# Mutational analysis of a nanobody designed against a DUF433 domain-containing protein

The nanobody (VHH) covered a patch of helices and adjoining loops on its target, a bacterial DUF433 domain-containing protein. This surface mixed methionines and other nonpolar residues with acidic and amide side chains available for hydrogen bonding.

Target sequence: MQFARITTNPQKMGGVPCIRSLRIPVTTVFGMFADGMRDQEILQALPDLEAEDIQEVLQYVATTLRVNSEAQGLKEVVQQTVKETMNNVLKKEKITFLNL

Starting nanobody sequence: QVQLVESGGGLVQAGGTLKLSCAASGSTSSLNYMAWYRQAPGKQRELVASIGKKGSTLYADSVKGRFTISKDNAENTLYLRMNSLKPEDTAVYYCKALPFGYYGYSSYWGQGTQVTVSS

Predicted complex (target, then binder):
Amino acid sequence: MQFARITTNPQKMGGVPCIRSLRIPVTTVFGMFADGMRDQEILQALPDLEAEDIQEVLQYVATTLRVNSEAQGLKEVVQQTVKETMNNVLKKEKITFLNL
Amino acid sequence: QVQLVESGGGLVQAGGTLKLSCAASGSTSSLNYMAWYRQAPGKQRELVASIGKKGSTLYADSVKGRFTISKDNAENTLYLRMNSLKPEDTAVYYCKALPFGYYGYSSYWGQGTQVTVSS
Repeated sequence: MQFARITTNPQKMGGVPCIRSLRIPVTTVFGMFADGMRDQEILQALPDLEAEDIQEVLQYVATTLRVNSEAQGLKEVVQQTVKETMNNVLKKEKITFLNL
Repeated sequence: QVQLVESGGGLVQAGGTLKLSCAASGSTSSLNYMAWYRQAPGKQRELVASIGKKGSTLYADSVKGRFTISKDNAENTLYLRMNSLKPEDTAVYYCKALPFGYYGYSSYWGQGTQVTVSS
């Protein structure tokens, strides 16, 4: 999914995702939703936002959480595979050393 | 660091009028958004009315035409004028505020004022 309204610039606010050219982080808008604010209330508090910005924030956060969950699962598989591979190598070297 | 103190609640007969006040103190140098919420016993807290940075207002459908939200920026005081009160308006009324220019999220709540409307 493309997020035309979300920008990431290392020179701007430490590179956090922001809304368009504004200095408003995605997490600020998402935090307002988490506090129970409706989209109309968020627009009252941050009048430089557009309704479409708010919709895209929700889609962006949902996509980011899904991608991070998939990456964490892959990390765990890789760590287990490395652990098993190292254990097998150590067993093999131990046996080889003893035969010498 | 914002403290919000509600006042003006009380007992009133149906059809009556009350005016709630919420005085903001502390680091109040710009409050972009203020609102009134209410919570009746056994119910969830609900938005009553809100006022934004540019003075735009929102009202719950149940109070439109009866309640008026306003803000005195010089005094940092939020008001709710409640006309034609009904028993279903009985609740604890809470003030909420958000600081201007804050790019992290933080909101402040008062401790509430009781409104009781008798038949």

All structures were predicted, and every outcome was inferred from them rather than measured. Each variant was built from and compared with the best design so far, called the parent. Numbering is sequential along each chain and follows no antibody scheme. Mutations were confined to the binder's three variable loops (CDRs), and target residues are labelled as such.

## 1. Y33P and Y105T

The variant combining Y33P in CDR1 with Y105T in CDR3 underperformed the starting design in silico by a wide margin. Y33 had rested against target M37, E41 and A45 and hydrogen-bonded to that glutamate, while Y105 had covered target G31 and M32 and bonded to target D35. The variant could not be placed reliably on the target. Losing these aromatic rings probably removed packing and polar contacts together, although the two mutations could not be judged separately.

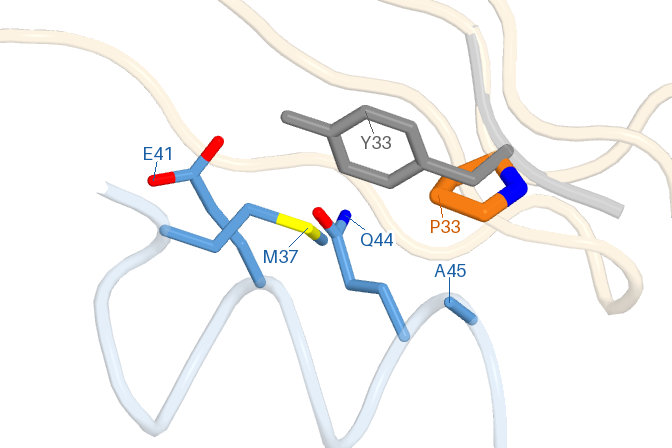
Y33P near target M37, E41, Q44 and A45, with the variant laid onto the parent's pose (old side chain gray, new one orange, target residues blue). Dashes in these pictures mark polar contacts in a single prediction; the text counts only contacts that most of the models share.

## 2. Y102D and S107L

Two CDR3 mutations, Y102D and S107L, gave a variant that outperformed the parent in silico, and both were carried forward. Position 102 stayed peripheral, grazing target T28 as tyrosine and target M13 as aspartate. At position 107, a hydrogen bond to target D35 gave way to leucine packing on the same residue. These modest changes did not clearly explain the gain.

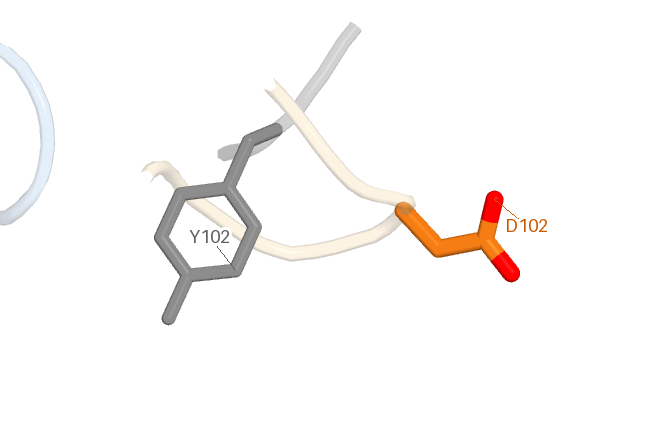
Y102D, with the parent laid onto the new pose and no target residue close enough to draw.

## 3. Y33Q

With Y33Q alone, the design greatly underperformed its parent in silico. The glutamine hydrogen-bonded to target Q44 and the backbone of target E41, but no longer reached target M37. Elsewhere, binder K53 lost its backbone bond to target Q44, and binder K54 and F100 lost their packing on target P47 and A45, respectively. New polar contacts apparently could not replace a ring that seated the surrounding loops.

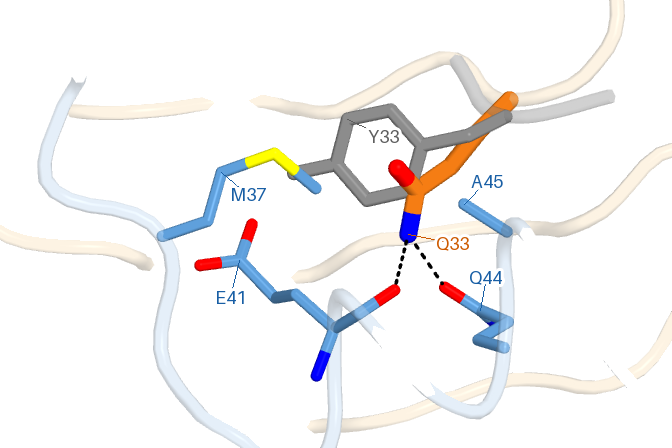
Y33Q with target M37, E41, Q44 and A45.

## 4. K53S, K54F and F100V

This variant carried K53S and K54F in CDR2 and F100V in CDR3, and it underperformed in silico. F54 kept the contact with target P47, but S53 lacked the backbone bond to target Q44. F100 had lain against target M32, A45 and L46, whereas the shorter valine made no lasting contact. Binder N32 also let go of target A45. Lost packing and lost hydrogen bonds may both have contributed.

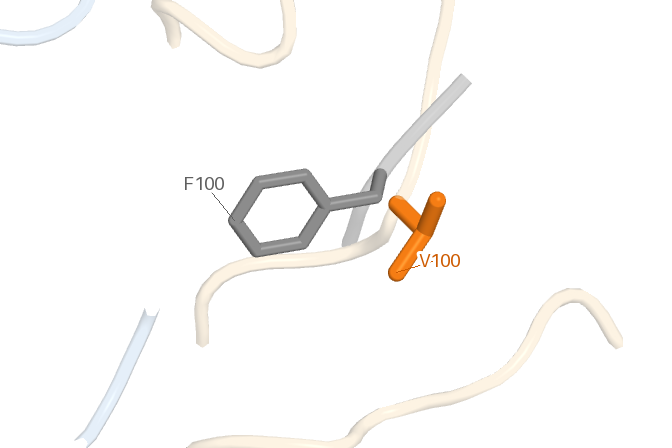
F100V, with the parent superimposed on the new pose and no target residue within drawing range.

## 5. K54L, S56T and G104T

Combining K54L and S56T in CDR2 with G104T in CDR3 produced severe underperformance in silico. In the parent, K54 lay against target P47, the S56 backbone bonded to target Q44, and G104 brushed target T28. No dependable pose emerged for the variant, so the contacts could not show which mutation or combination was responsible.

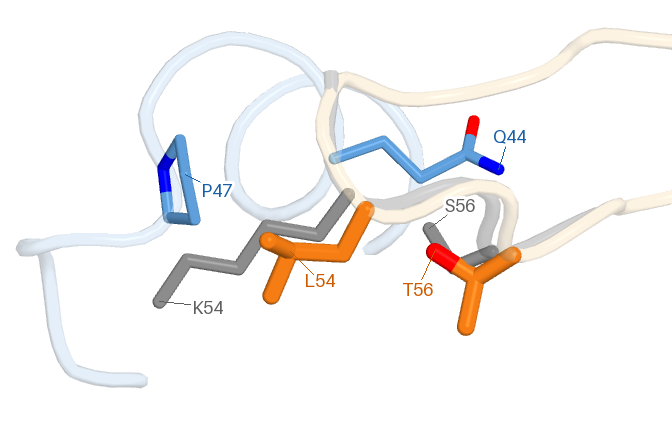
S56T and K54L with target Q44 and P47.

## 6. Y33P, S50A and L107F

Y33P, together with S50A in CDR2 and L107F in CDR3, heavily underperformed the parent in silico. The binder's position on the target became uncertain. Proline could not reproduce the tyrosine's hydrogen bond to target E41, alanine lacked the hydroxyl that S50 had offered target Q44, and phenylalanine added bulk where leucine had met target D35. Earlier results made Y33P a plausible cause, but it was not isolated here.

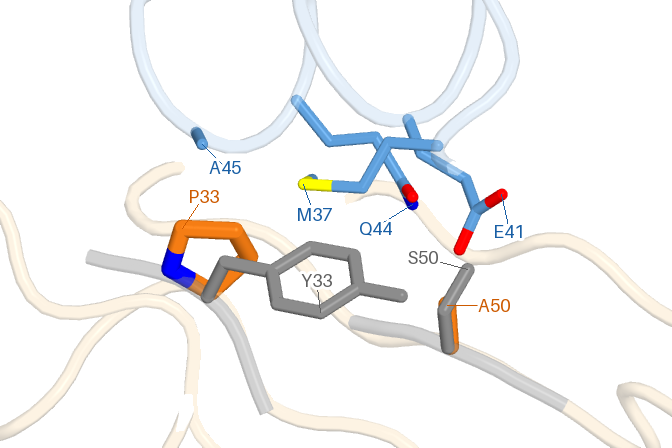
Y33P and S50A laid onto the parent's pose, beside target M37, E41, Q44 and A45.

## 7. L98F

The single CDR3 mutation L98F caused the design to underperform sharply in silico. Leucine had packed against target M37, and with phenylalanine the complex could not be modelled with confidence. Because both side chains are hydrophobic, the likely problem was shape: a larger, rigid ring may not have fitted the space.

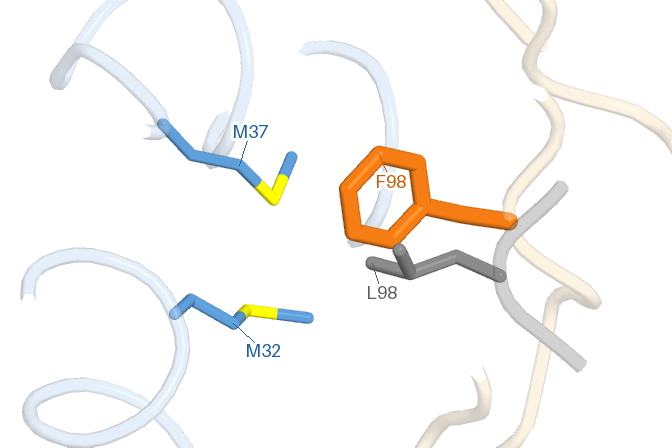
L98F with target M32 and M37.

## 8. K54L, P99I and G104T

The variant joining K54L in CDR2 to P99I and G104T in CDR3 outperformed the parent in silico and replaced it. L54 still lay against target P47, a nonpolar ring well suited to leucine. Position 99 had no stable target contact before or after, and position 104 still only brushed target T28.

The neighboring residues shifted, however. Binder L98 took over the packing on target M32 and A45 from F100, which gained contact with target T28. Removing proline's backbone constraint may have let CDR3 settle differently, although this comparison alone could not separate the mutations.

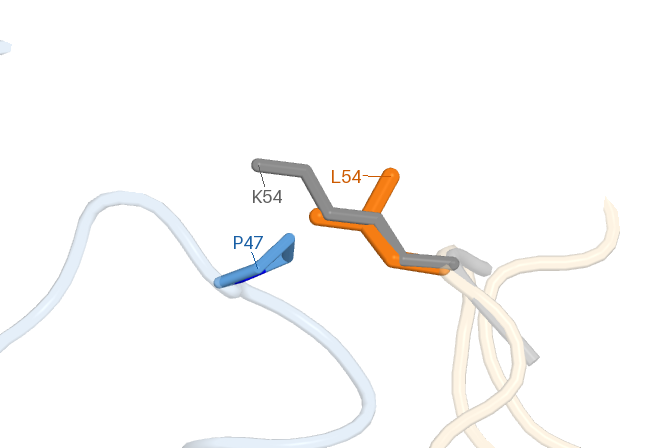
K54L beside target P47.

## 9. Y103L and Y105S

Replacing two CDR3 tyrosines through Y103L and Y105S made the design underperform greatly in silico. Y103 had packed against target M13, R23 and P25 and hydrogen-bonded to the arginine, but leucine retained only a backbone bond to target T28. Y105 had covered target T28, G31 and M32, bonding to the backbone of the latter two and to target D35, whereas serine merely skimmed the surface. Binder N32, K53 and L58 also lost contacts. The smaller side chains seemed unable to span this part of the site.

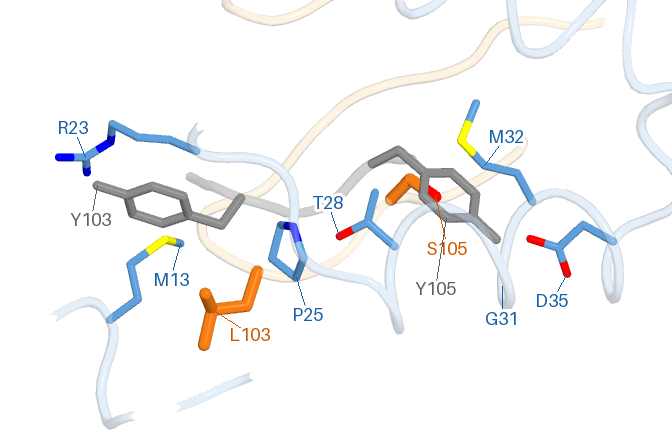
Y103L and Y105S with target M13, R23, P25, T28, G31, M32 and D35.

## 10. L98V, T104D and L107A

A variant with L98V, T104D and L107A in CDR3 roughly matched the parent in silico and was not retained. Valine gave up leucine's packing on target M32 and A45 and only grazed target M37. A107 lost contact with target D35, and D104 remained at the margin near target T28. Binder Y103 exchanged target R23 and P25 for V16, while binder F100 returned to target M32 and A45, possibly compensating for the smaller residue at position 98.

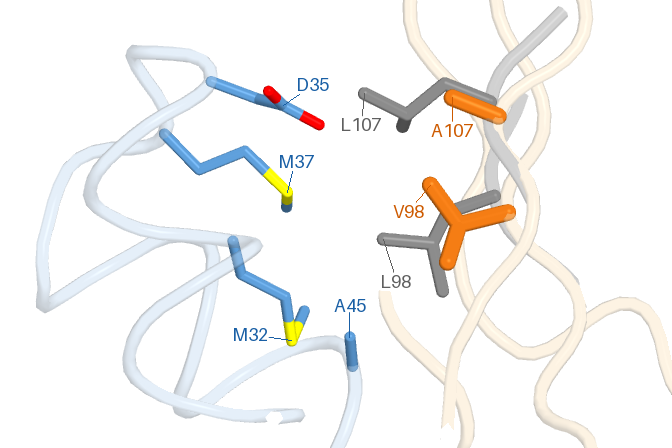
L98V and L107A with target M32, D35, M37 and A45.

## 11. S56T

On its own, S56T performed about as well as the parent in silico, and serine was kept. The hydrogen bond to target Q44 came from the backbone and survived the change, while binder L58 gained contact with target E41. This design differed from variant 5 only by P99I, which suggested that isoleucine at position 99 made that earlier combination tolerable.

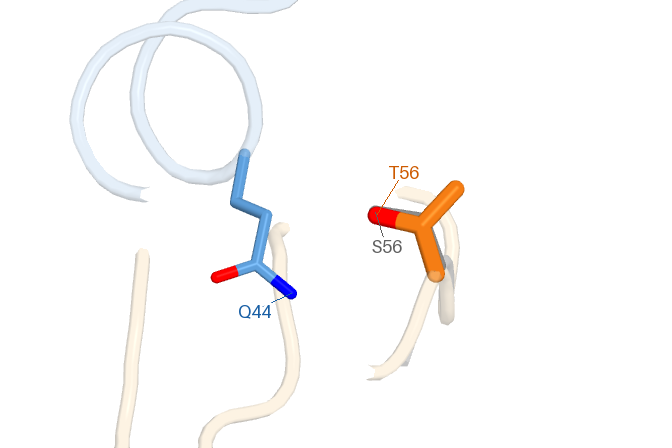
S56T beside target Q44.

## 12. L58K

In CDR2, L58K led to a large underperformance in silico. Leucine had rested on target Q40 and Q44, and the lysine variant had no reliable placement. Although target E41 offered a negative charge nearby, the position appeared to favor leucine's compact nonpolar shape over a long, charged side chain.

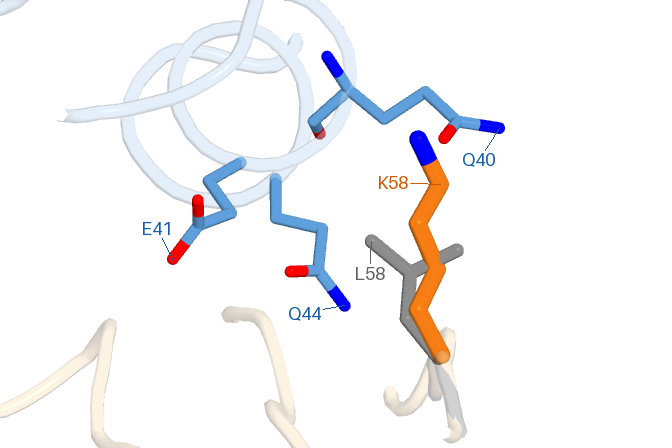
L58K laid onto the parent's pose, near target Q40, E41 and Q44.

## 13. G52T and L58I

The CDR2 pair G52T and L58I substantially underperformed the parent in silico. Isoleucine preserved the packing on target Q40 and Q44, and threonine pressed against target Q44 where glycine had scarcely reached it. Binder K96 gained a salt bridge to target E41, and F100 gained packing on target M32 and A45. However, binder N32 lost its hold on target A45, and binder S50 lost its backbone bond to target Q44. Either β-branched side chain could have disturbed these hydrogen bonds, at a cost the new contacts apparently did not repay.

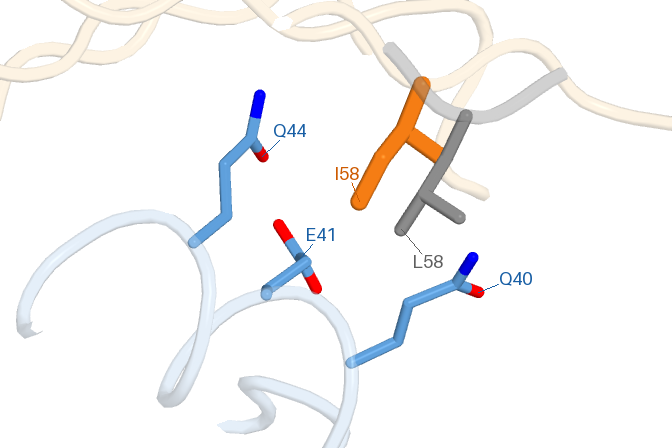
L58I with target Q40, E41 and Q44.

## 14. Y33N

The Y33N variant underperformed in silico, falling far below the parent. The binder adopted a different pose, in which asparagine met target L46 instead of the tyrosine's partners, target M37, E41 and A45. As with glutamine, an amide seemed unable to anchor CDR1 as the aromatic ring had.

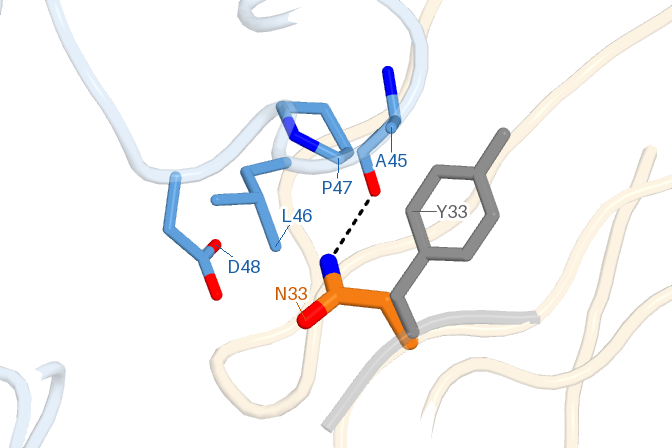
Y33N near target A45, L46, P47 and D48, with the parent laid onto the new pose.

## 15. G101R

Introducing G101R into CDR3 yielded a design that outperformed the parent in silico and became the new parent. Neither glycine nor arginine touched the target consistently, so direct contacts did not explain the gain. Replacing a flexible glycine may have restricted the loop's motion.

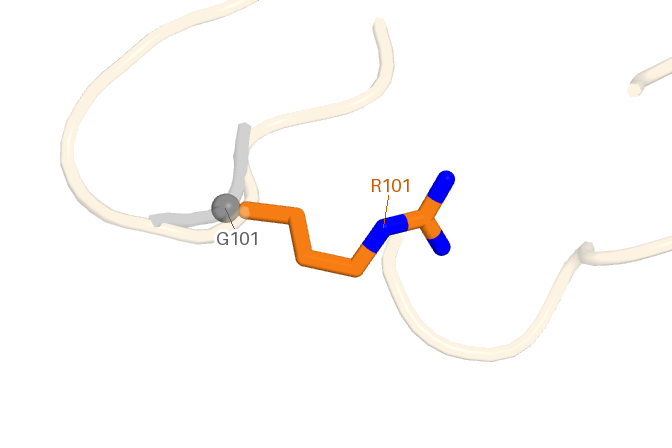
G101R, with no target residue near enough to be shown.

## 16. L54K and D102Y

L54K and D102Y restored two starting residues, and the variant strongly underperformed the parent in silico. Position 54 packed on target P47 either way, and neither residue at position 102 made steady contact, leaving the drop unexplained by contacts. Both mutations made the binder more positive, but any effect of charge remained conjecture.

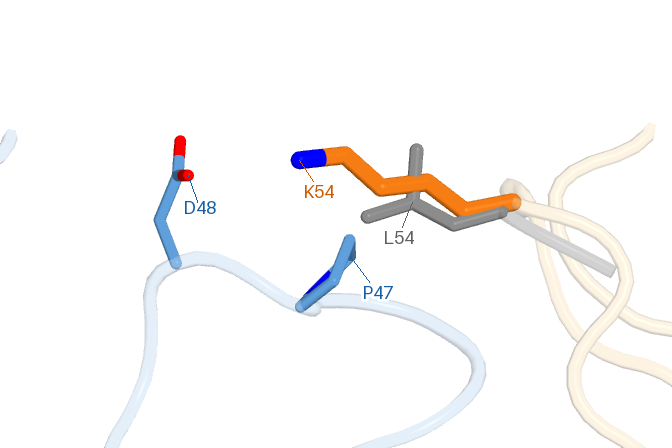
L54K with target P47 and D48.

## Final design and target preferences

Variant 15 was the best design overall and far outperformed the starting nanobody in silico, with a confidently predicted interface. It carried K54L, P99I, G101R, Y102D, G104T and S107L.

Final nanobody sequence: QVQLVESGGGLVQAGGTLKLSCAASGSTSSLNYMAWYRQAPGKQRELVASIGKLGSTLYADSVKGRFTISKDNAENTLYLRMNSLKPEDTAVYYCKALIFRDYTYSLYWGQGTQVTVSS

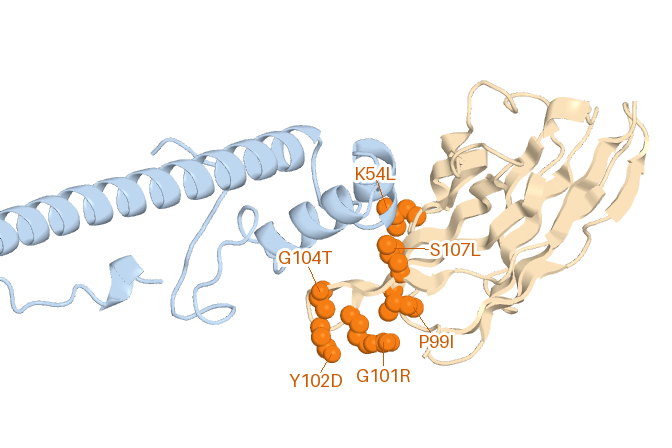
The whole final complex, with the target pale blue, the binder pale orange and side chains that differ from the start as orange spheres.

The predictions favored tyrosines that could pack and hydrogen-bond at once. The clearest case was binder Y33, against target M37, E41 and A45. Binder Y103 and Y105, changed only alongside other mutations, covered the target's M13 and P25 loop region and its T28 to D35 helical surface. Leucine was favored at binder position 58, beside target Q40 and Q44, and an aliphatic residue at position 98, beside target M37. Hydrogen bonds from binder N32, Y37, S50, K53 and S56 to the target's E41 to A45 stretch completed the modelled core.

The predicted gains came from around that core, in variants with leucines at binder positions 54 and 107 and changes to CDR3 residues with little target contact. The predictions disfavored smaller replacements for the interface tyrosines, an aromatic ring at position 98, lysine at position 58, and combinations that disturbed the backbone hydrogen bonds around target Q44 and A45.